A nanobody against a ubiquinol-cytochrome c reductase iron-sulfur subunit

The target is the iron-sulfur subunit of ubiquinol-cytochrome c reductase from the Nitrospinae/Tectomicrobia group. Its site consists of two short strands and neighbouring loops.

Target sequence: MGEGRSEQEILLESRRKFLGQCLAVLGATALGGALYPVVQYLRPLEADKAARKVEVDLGEIPMGTAKTILYRGLPTLVINATEGVVAISAVCTHLGCIVKWQEERKMLFCPCHAARFALDGRVLGGPAPAPLEVHPVTVAGGKVMLGA

Starting nanobody: QVQLVESGGGSVQAGGSLRLSCAASGKGSSIKLMGWFRQAPGKEREGVAALGTRFKNTYYADSVKGRFTVSLDNAKNTVYLQMNSLKPEDTALYYCAAATKYSPNKLDEDDYSYWGQGTQVTVSA

Numbering is sequential along each chain. The nanobody's CDR2 and adjoining framework run along target V137 to G141 and also reach target V85 and V86, while CDR3 meets target T82 and E83. All structures and outcomes here are computed, and none is measured. Each mutant is built on and compared with the reference, the best design so far.

1. G52L replaces a CDR2 glycine that has no lasting contact with the target. The mutant is predicted to bind much more weakly than the reference. No reliable complex emerges, perhaps because leucine crowds its neighbours in this version of the loop.

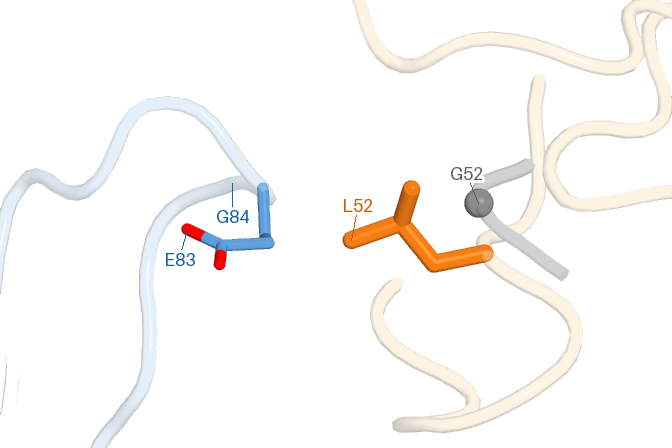
G52L near target E83 and G84, with the old side chain in gray, the new one in orange and target residues in blue. In every panel, a dashed line is a polar contact in that particular model; the text counts only contacts that most of the models share.

2. K56P replaces a CDR2 lysine that also lacks a stable contact. With it applied, predicted binding is enhanced, and the mutant becomes the reference. The proline rests against target V134 and P136 and makes a main-chain hydrogen bond with target V137. Its ring probably steadies the loop where it joins the target strand.

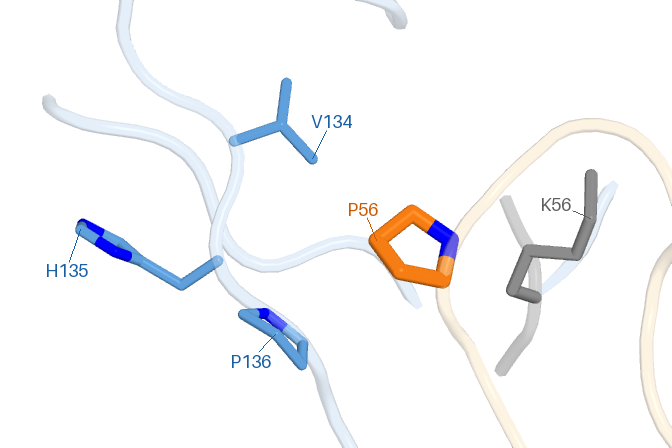
K56P beside target V134, H135 and P136.

3. G52L is paired with P104Y, which replaces a CDR3 proline that grazes target M63. Modelling suggests that the binder loses much of its affinity. Y104 lies against M63 and L52 brushes target E83 and G84, but binder Y102 leaves target T82. The leucine may again be at fault, although the tyrosine cannot be cleared.

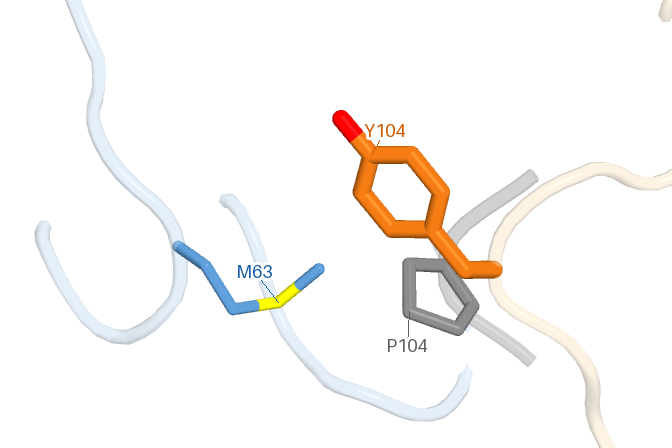
P104Y beside target M63.

4. P104V alone changes the proline at the edge of target M63. The predicted verdict on binding is sharply worse. The mutant has no dependable placement, which suggests that a branched valine suits this loop's shape poorly.

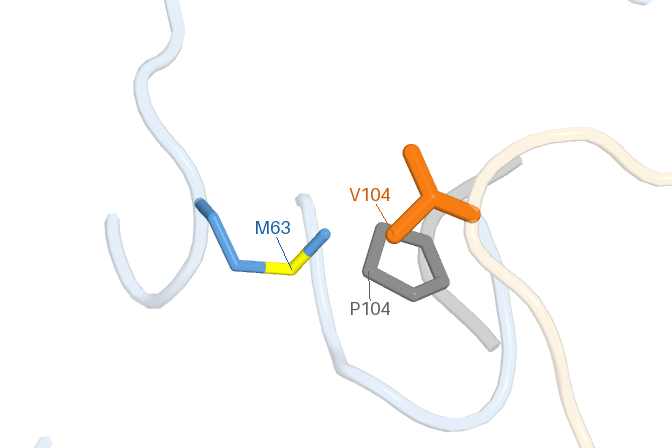
P104V beside target M63.

5. Y102K and S103M alter CDR3, where the tyrosine leans on target T82 and E83 and the serine skims T82. Together they are a large setback for predicted binding. No convincing complex forms, so any attraction between lysine and E83 seems insufficient, and neither mutation can be singled out.

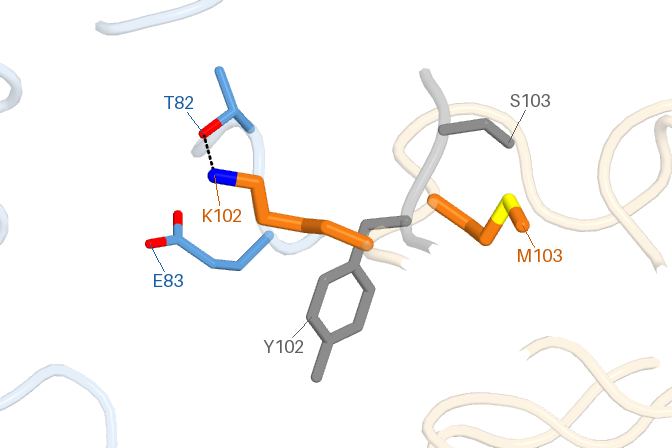
Y102K and S103M near target T82 and E83.

6. Y102W and P104L enlarge the residues facing target T82 and E83 and target M63, respectively. This mutant is expected to bind far more weakly than the reference. Its position on the target is uncertain, and the added bulk may distort CDR3.

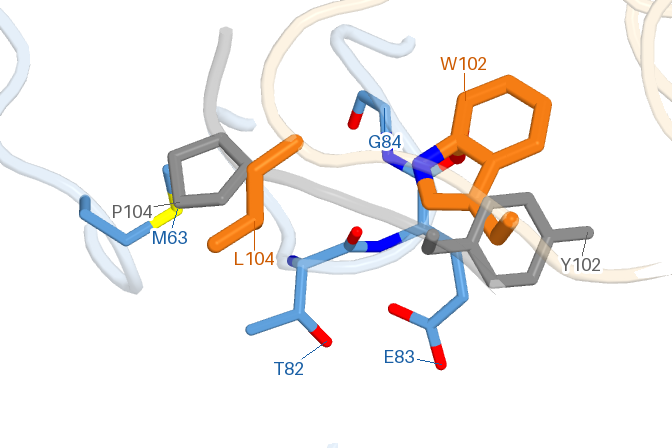
Y102W and P104L near target M63, T82, E83 and G84.

7. Y59R removes a CDR2 tyrosine that hydrogen-bonds to the main chain of target V85 and rests on target V139, while K106Q replaces a CDR3 lysine that grazes target T82 to G84. With both applied, predicted binding is greatly reduced. No trustworthy complex remains. Losing the tyrosine, which bridges both target strands, is the likelier cause.

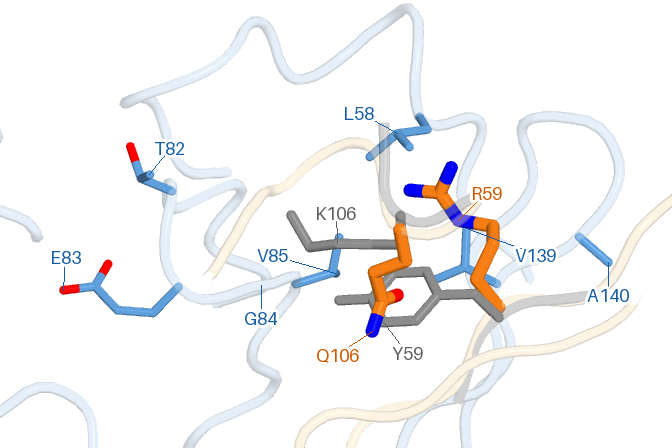
Y59R and K106Q, laid onto the earlier design's pose, with target L58, T82 to V85, V139 and A140.

8. F55L shrinks a CDR2 residue lying against target E83, V86, L119 and D120, and P104R replaces the proline skimming target M63. Modelling suggests a large gain in affinity, and both mutations enter the reference. L55 retains only D120, while R104 settles against M63. Arginine's long stem may cover methionine while its charge stays solvated, and leucine may fit more easily, but their contributions cannot be separated.

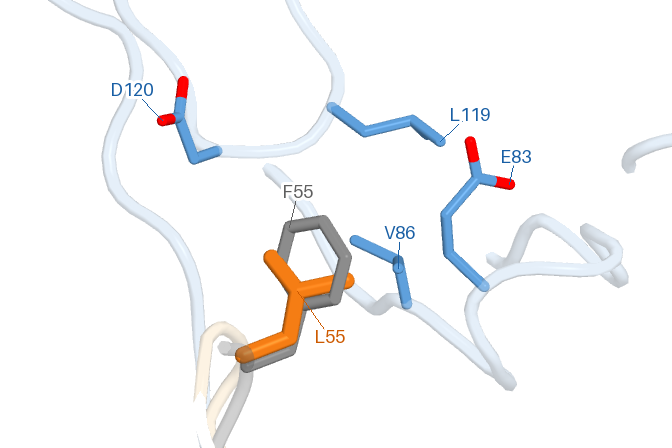
F55L among target E83, V86, L119 and D120.

9. P56K removes the proline on target V134 and P136, and T58I replaces a CDR2 threonine that pairs its main chain with target V137 and V139 and makes further hydrogen bonds to V137 and T138. The computed verdict on binding is much worse. K56 keeps the proline's contacts, while I58 keeps only the main-chain pairing. Elsewhere in the binder, L55 gains target E83 and V86, Y102 and K106 let go of target T82, and R54 approaches the like-charged target R122. Lost proline rigidity could underlie these shifts.

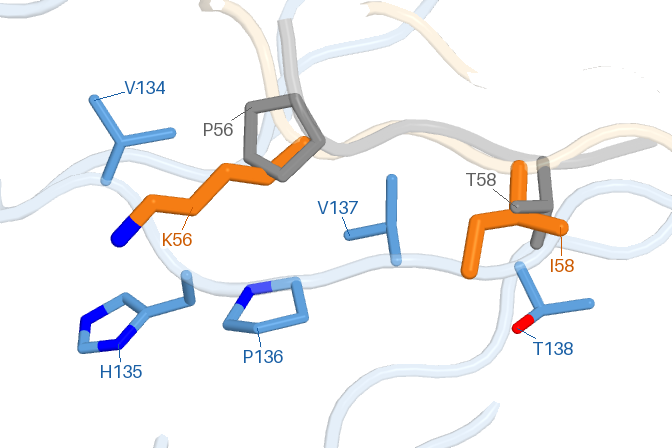
P56K and T58I along target V134 to T138.

10. N57S shortens a CDR2 residue hydrogen-bonded to the main chain of target V85, and T58I again replaces the threonine bonded to target V137 and T138. The pair is a neutral change for predicted binding and is not carried forward. Serine preserves the V85 bond, I58 keeps the strand pairing, and binder L55 gains target E83, V86 and L119. The threonine hydroxyl appears dispensable, which points to P56K as the main liability in mutant 9.

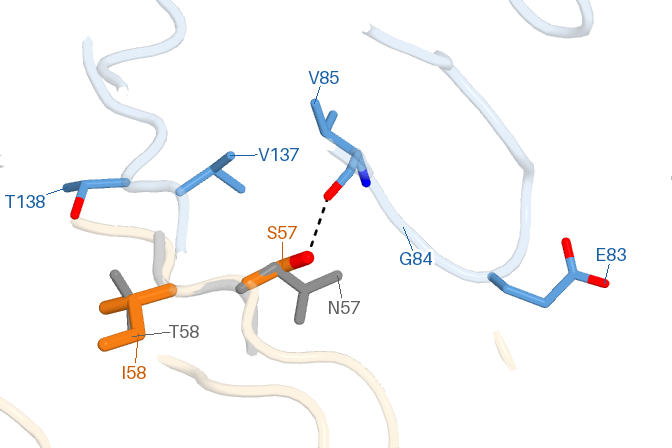
T58I and N57S near target E83, G84, V85, V137 and T138.

11. G52L replaces the glycine that lacks lasting contacts, and N57A removes the amide bonded to target V85. The mutant is predicted to bind more strongly and becomes the reference. L52 only brushes target E83 and G84, and A57 only grazes target V85 and V137. Binder L55 gains target V86, while Y102 loses target T82. These contacts hardly explain the gain. Alanine may make room for a leucine that fares badly beside asparagine, although positions 55 and 104 also differ from those in the earlier G52L mutants.

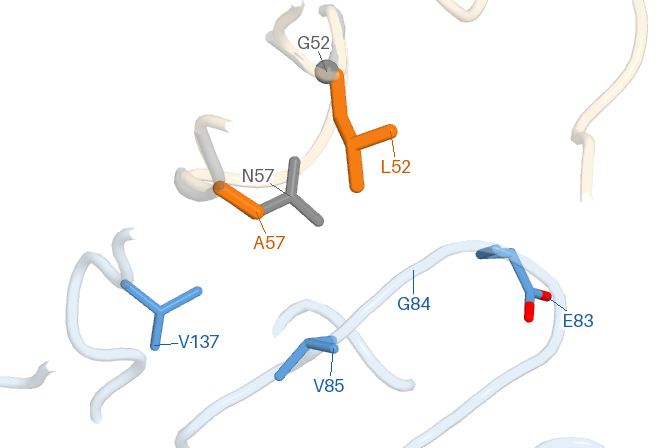
N57A and G52L near target E83, G84, V85 and V137.

12. P56W replaces the proline resting on target V134 and P136. With it applied, predicted binding is severely reduced. Tryptophan keeps P136 and the main-chain bond to target V137 but loses V134. Like lysine, it probably cannot hold the loop as proline does.

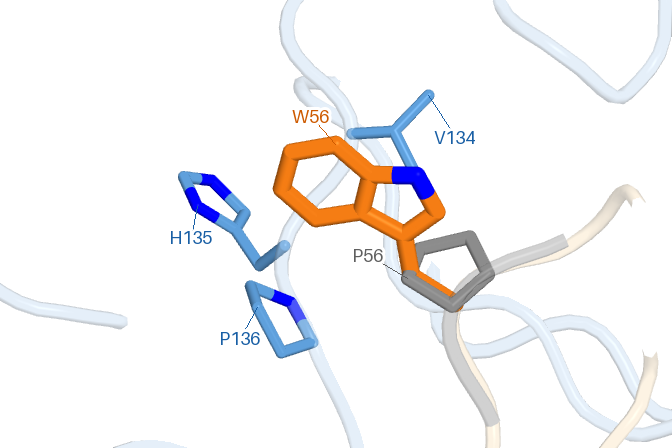
P56W beside target V134, H135 and P136.

13. A57L enlarges the alanine near target V85 and V137, and Y102I replaces the tyrosine on target E83. Modelling suggests a heavy loss of affinity. No reliable complex emerges. Crowding between binder L57 and L52 is plausible, but Y102I may contribute.

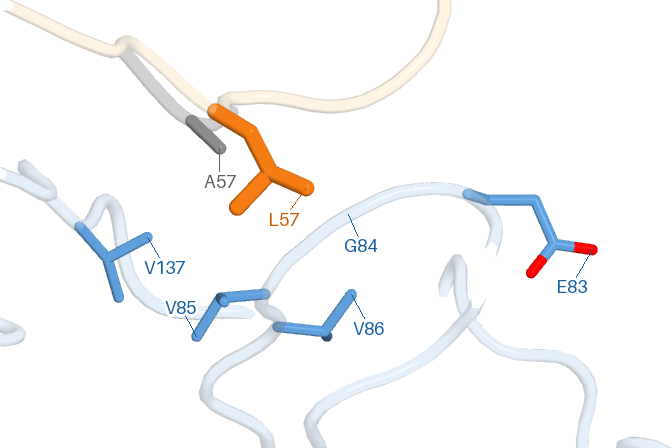
A57L near target E83 to V86 and V137.

14. L52I reshapes the leucine brushing target E83 and G84, and Y59H replaces the tyrosine spanning target V85 and V139. The predicted verdict on binding is far worse. I52 keeps the same light contacts, while H59 stays on V139 but loses the V85 hydrogen bond. Histidine is probably too short to bridge the strands, though the isoleucine may also matter.

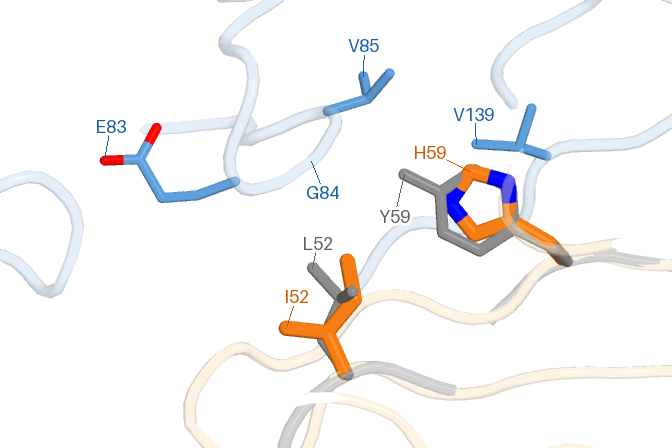
Y59H and L52I near target E83, G84, V85 and V139.

15. T58F replaces the threonine bonded along target V137 to V139, and Y102A removes the ring on target E83. The pair is neutral for predicted binding, and the reference stays. F58 keeps only the main-chain pairing, A102 just reaches target T82, and binder L55 loses target V86. Position 58 seems to work mainly through its backbone. The ring at 102 appears inessential here, so the losses in mutants 5, 6 and 13 may reflect the particular replacements or their partner mutations.

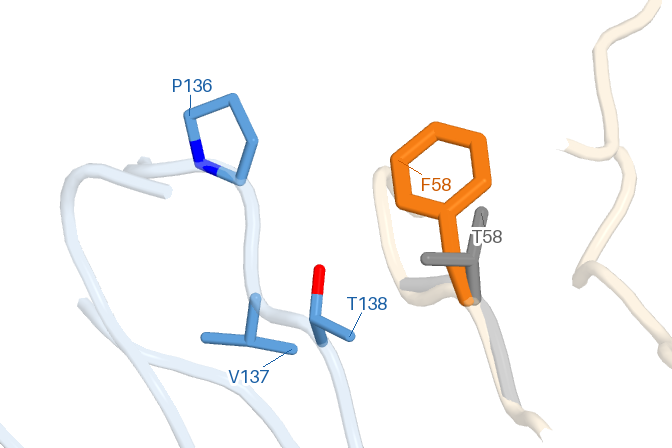
T58F beside target P136, V137 and T138.

16. Y59R alone replaces the tyrosine linking target V85 and V139. The mutant is expected to bind much more weakly than the reference. As in mutant 7, no dependable complex forms. Flexible, charged arginine apparently cannot replace a ring that covers valine while positioning a hydroxyl.

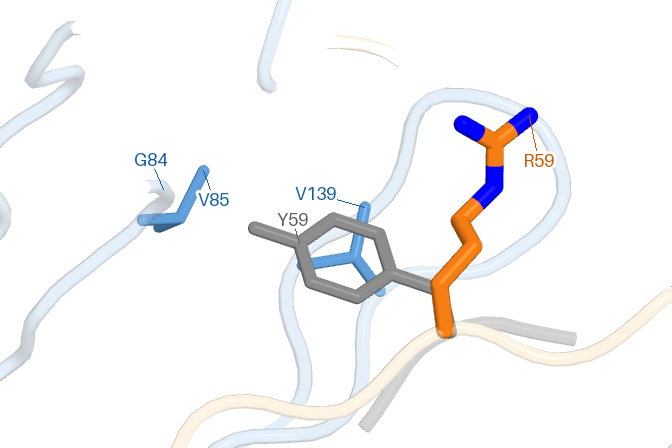
Y59R near target G84, V85 and V139.

The best design overall is mutant 11, which carries G52L, F55L, K56P, N57A and P104R. Its interface is modelled with confidence, and it is predicted to bind far better than the starting nanobody.

Final sequence: QVQLVESGGGSVQAGGSLRLSCAASGKGSSIKLMGWFRQAPGKEREGVAALLTRLPATYYADSVKGRFTVSLDNAKNTVYLQMNSLKPEDTALYYCAAATKYSRNKLDEDDYSYWGQGTQVTVSA

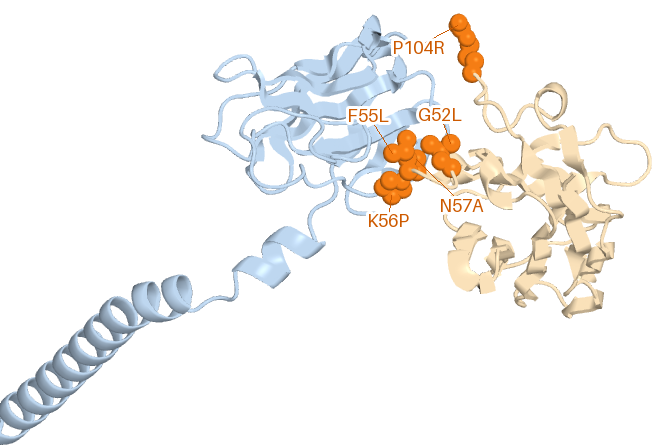
The final complex, with the target in pale blue, the binder in pale orange and side chains that differ from the start as orange spheres.

The predictions favor a binder that pairs its backbone with target V137 and V139 through positions 56, 58 and 60. Proline suits 56, against target V134 and P136, and tyrosine suits 59, bridging target V85 and V139. Position 58 accepts threonine, isoleucine or phenylalanine in the combinations tried. Binder Y60, D62 and K65, never varied, extend the interface over target T138, G141 and A140, respectively.

Around this core, the favored changes come in pairs: leucine at 55, against target V86, L119 and D120, with arginine at 104 on target M63, and leucine at 52 with a small alanine at 57. The predictions argue against replacing P56 or Y59, placing L52 beside N57, putting valine at 104, or adding hydrophobic bulk to CDR3 simply to gain contact.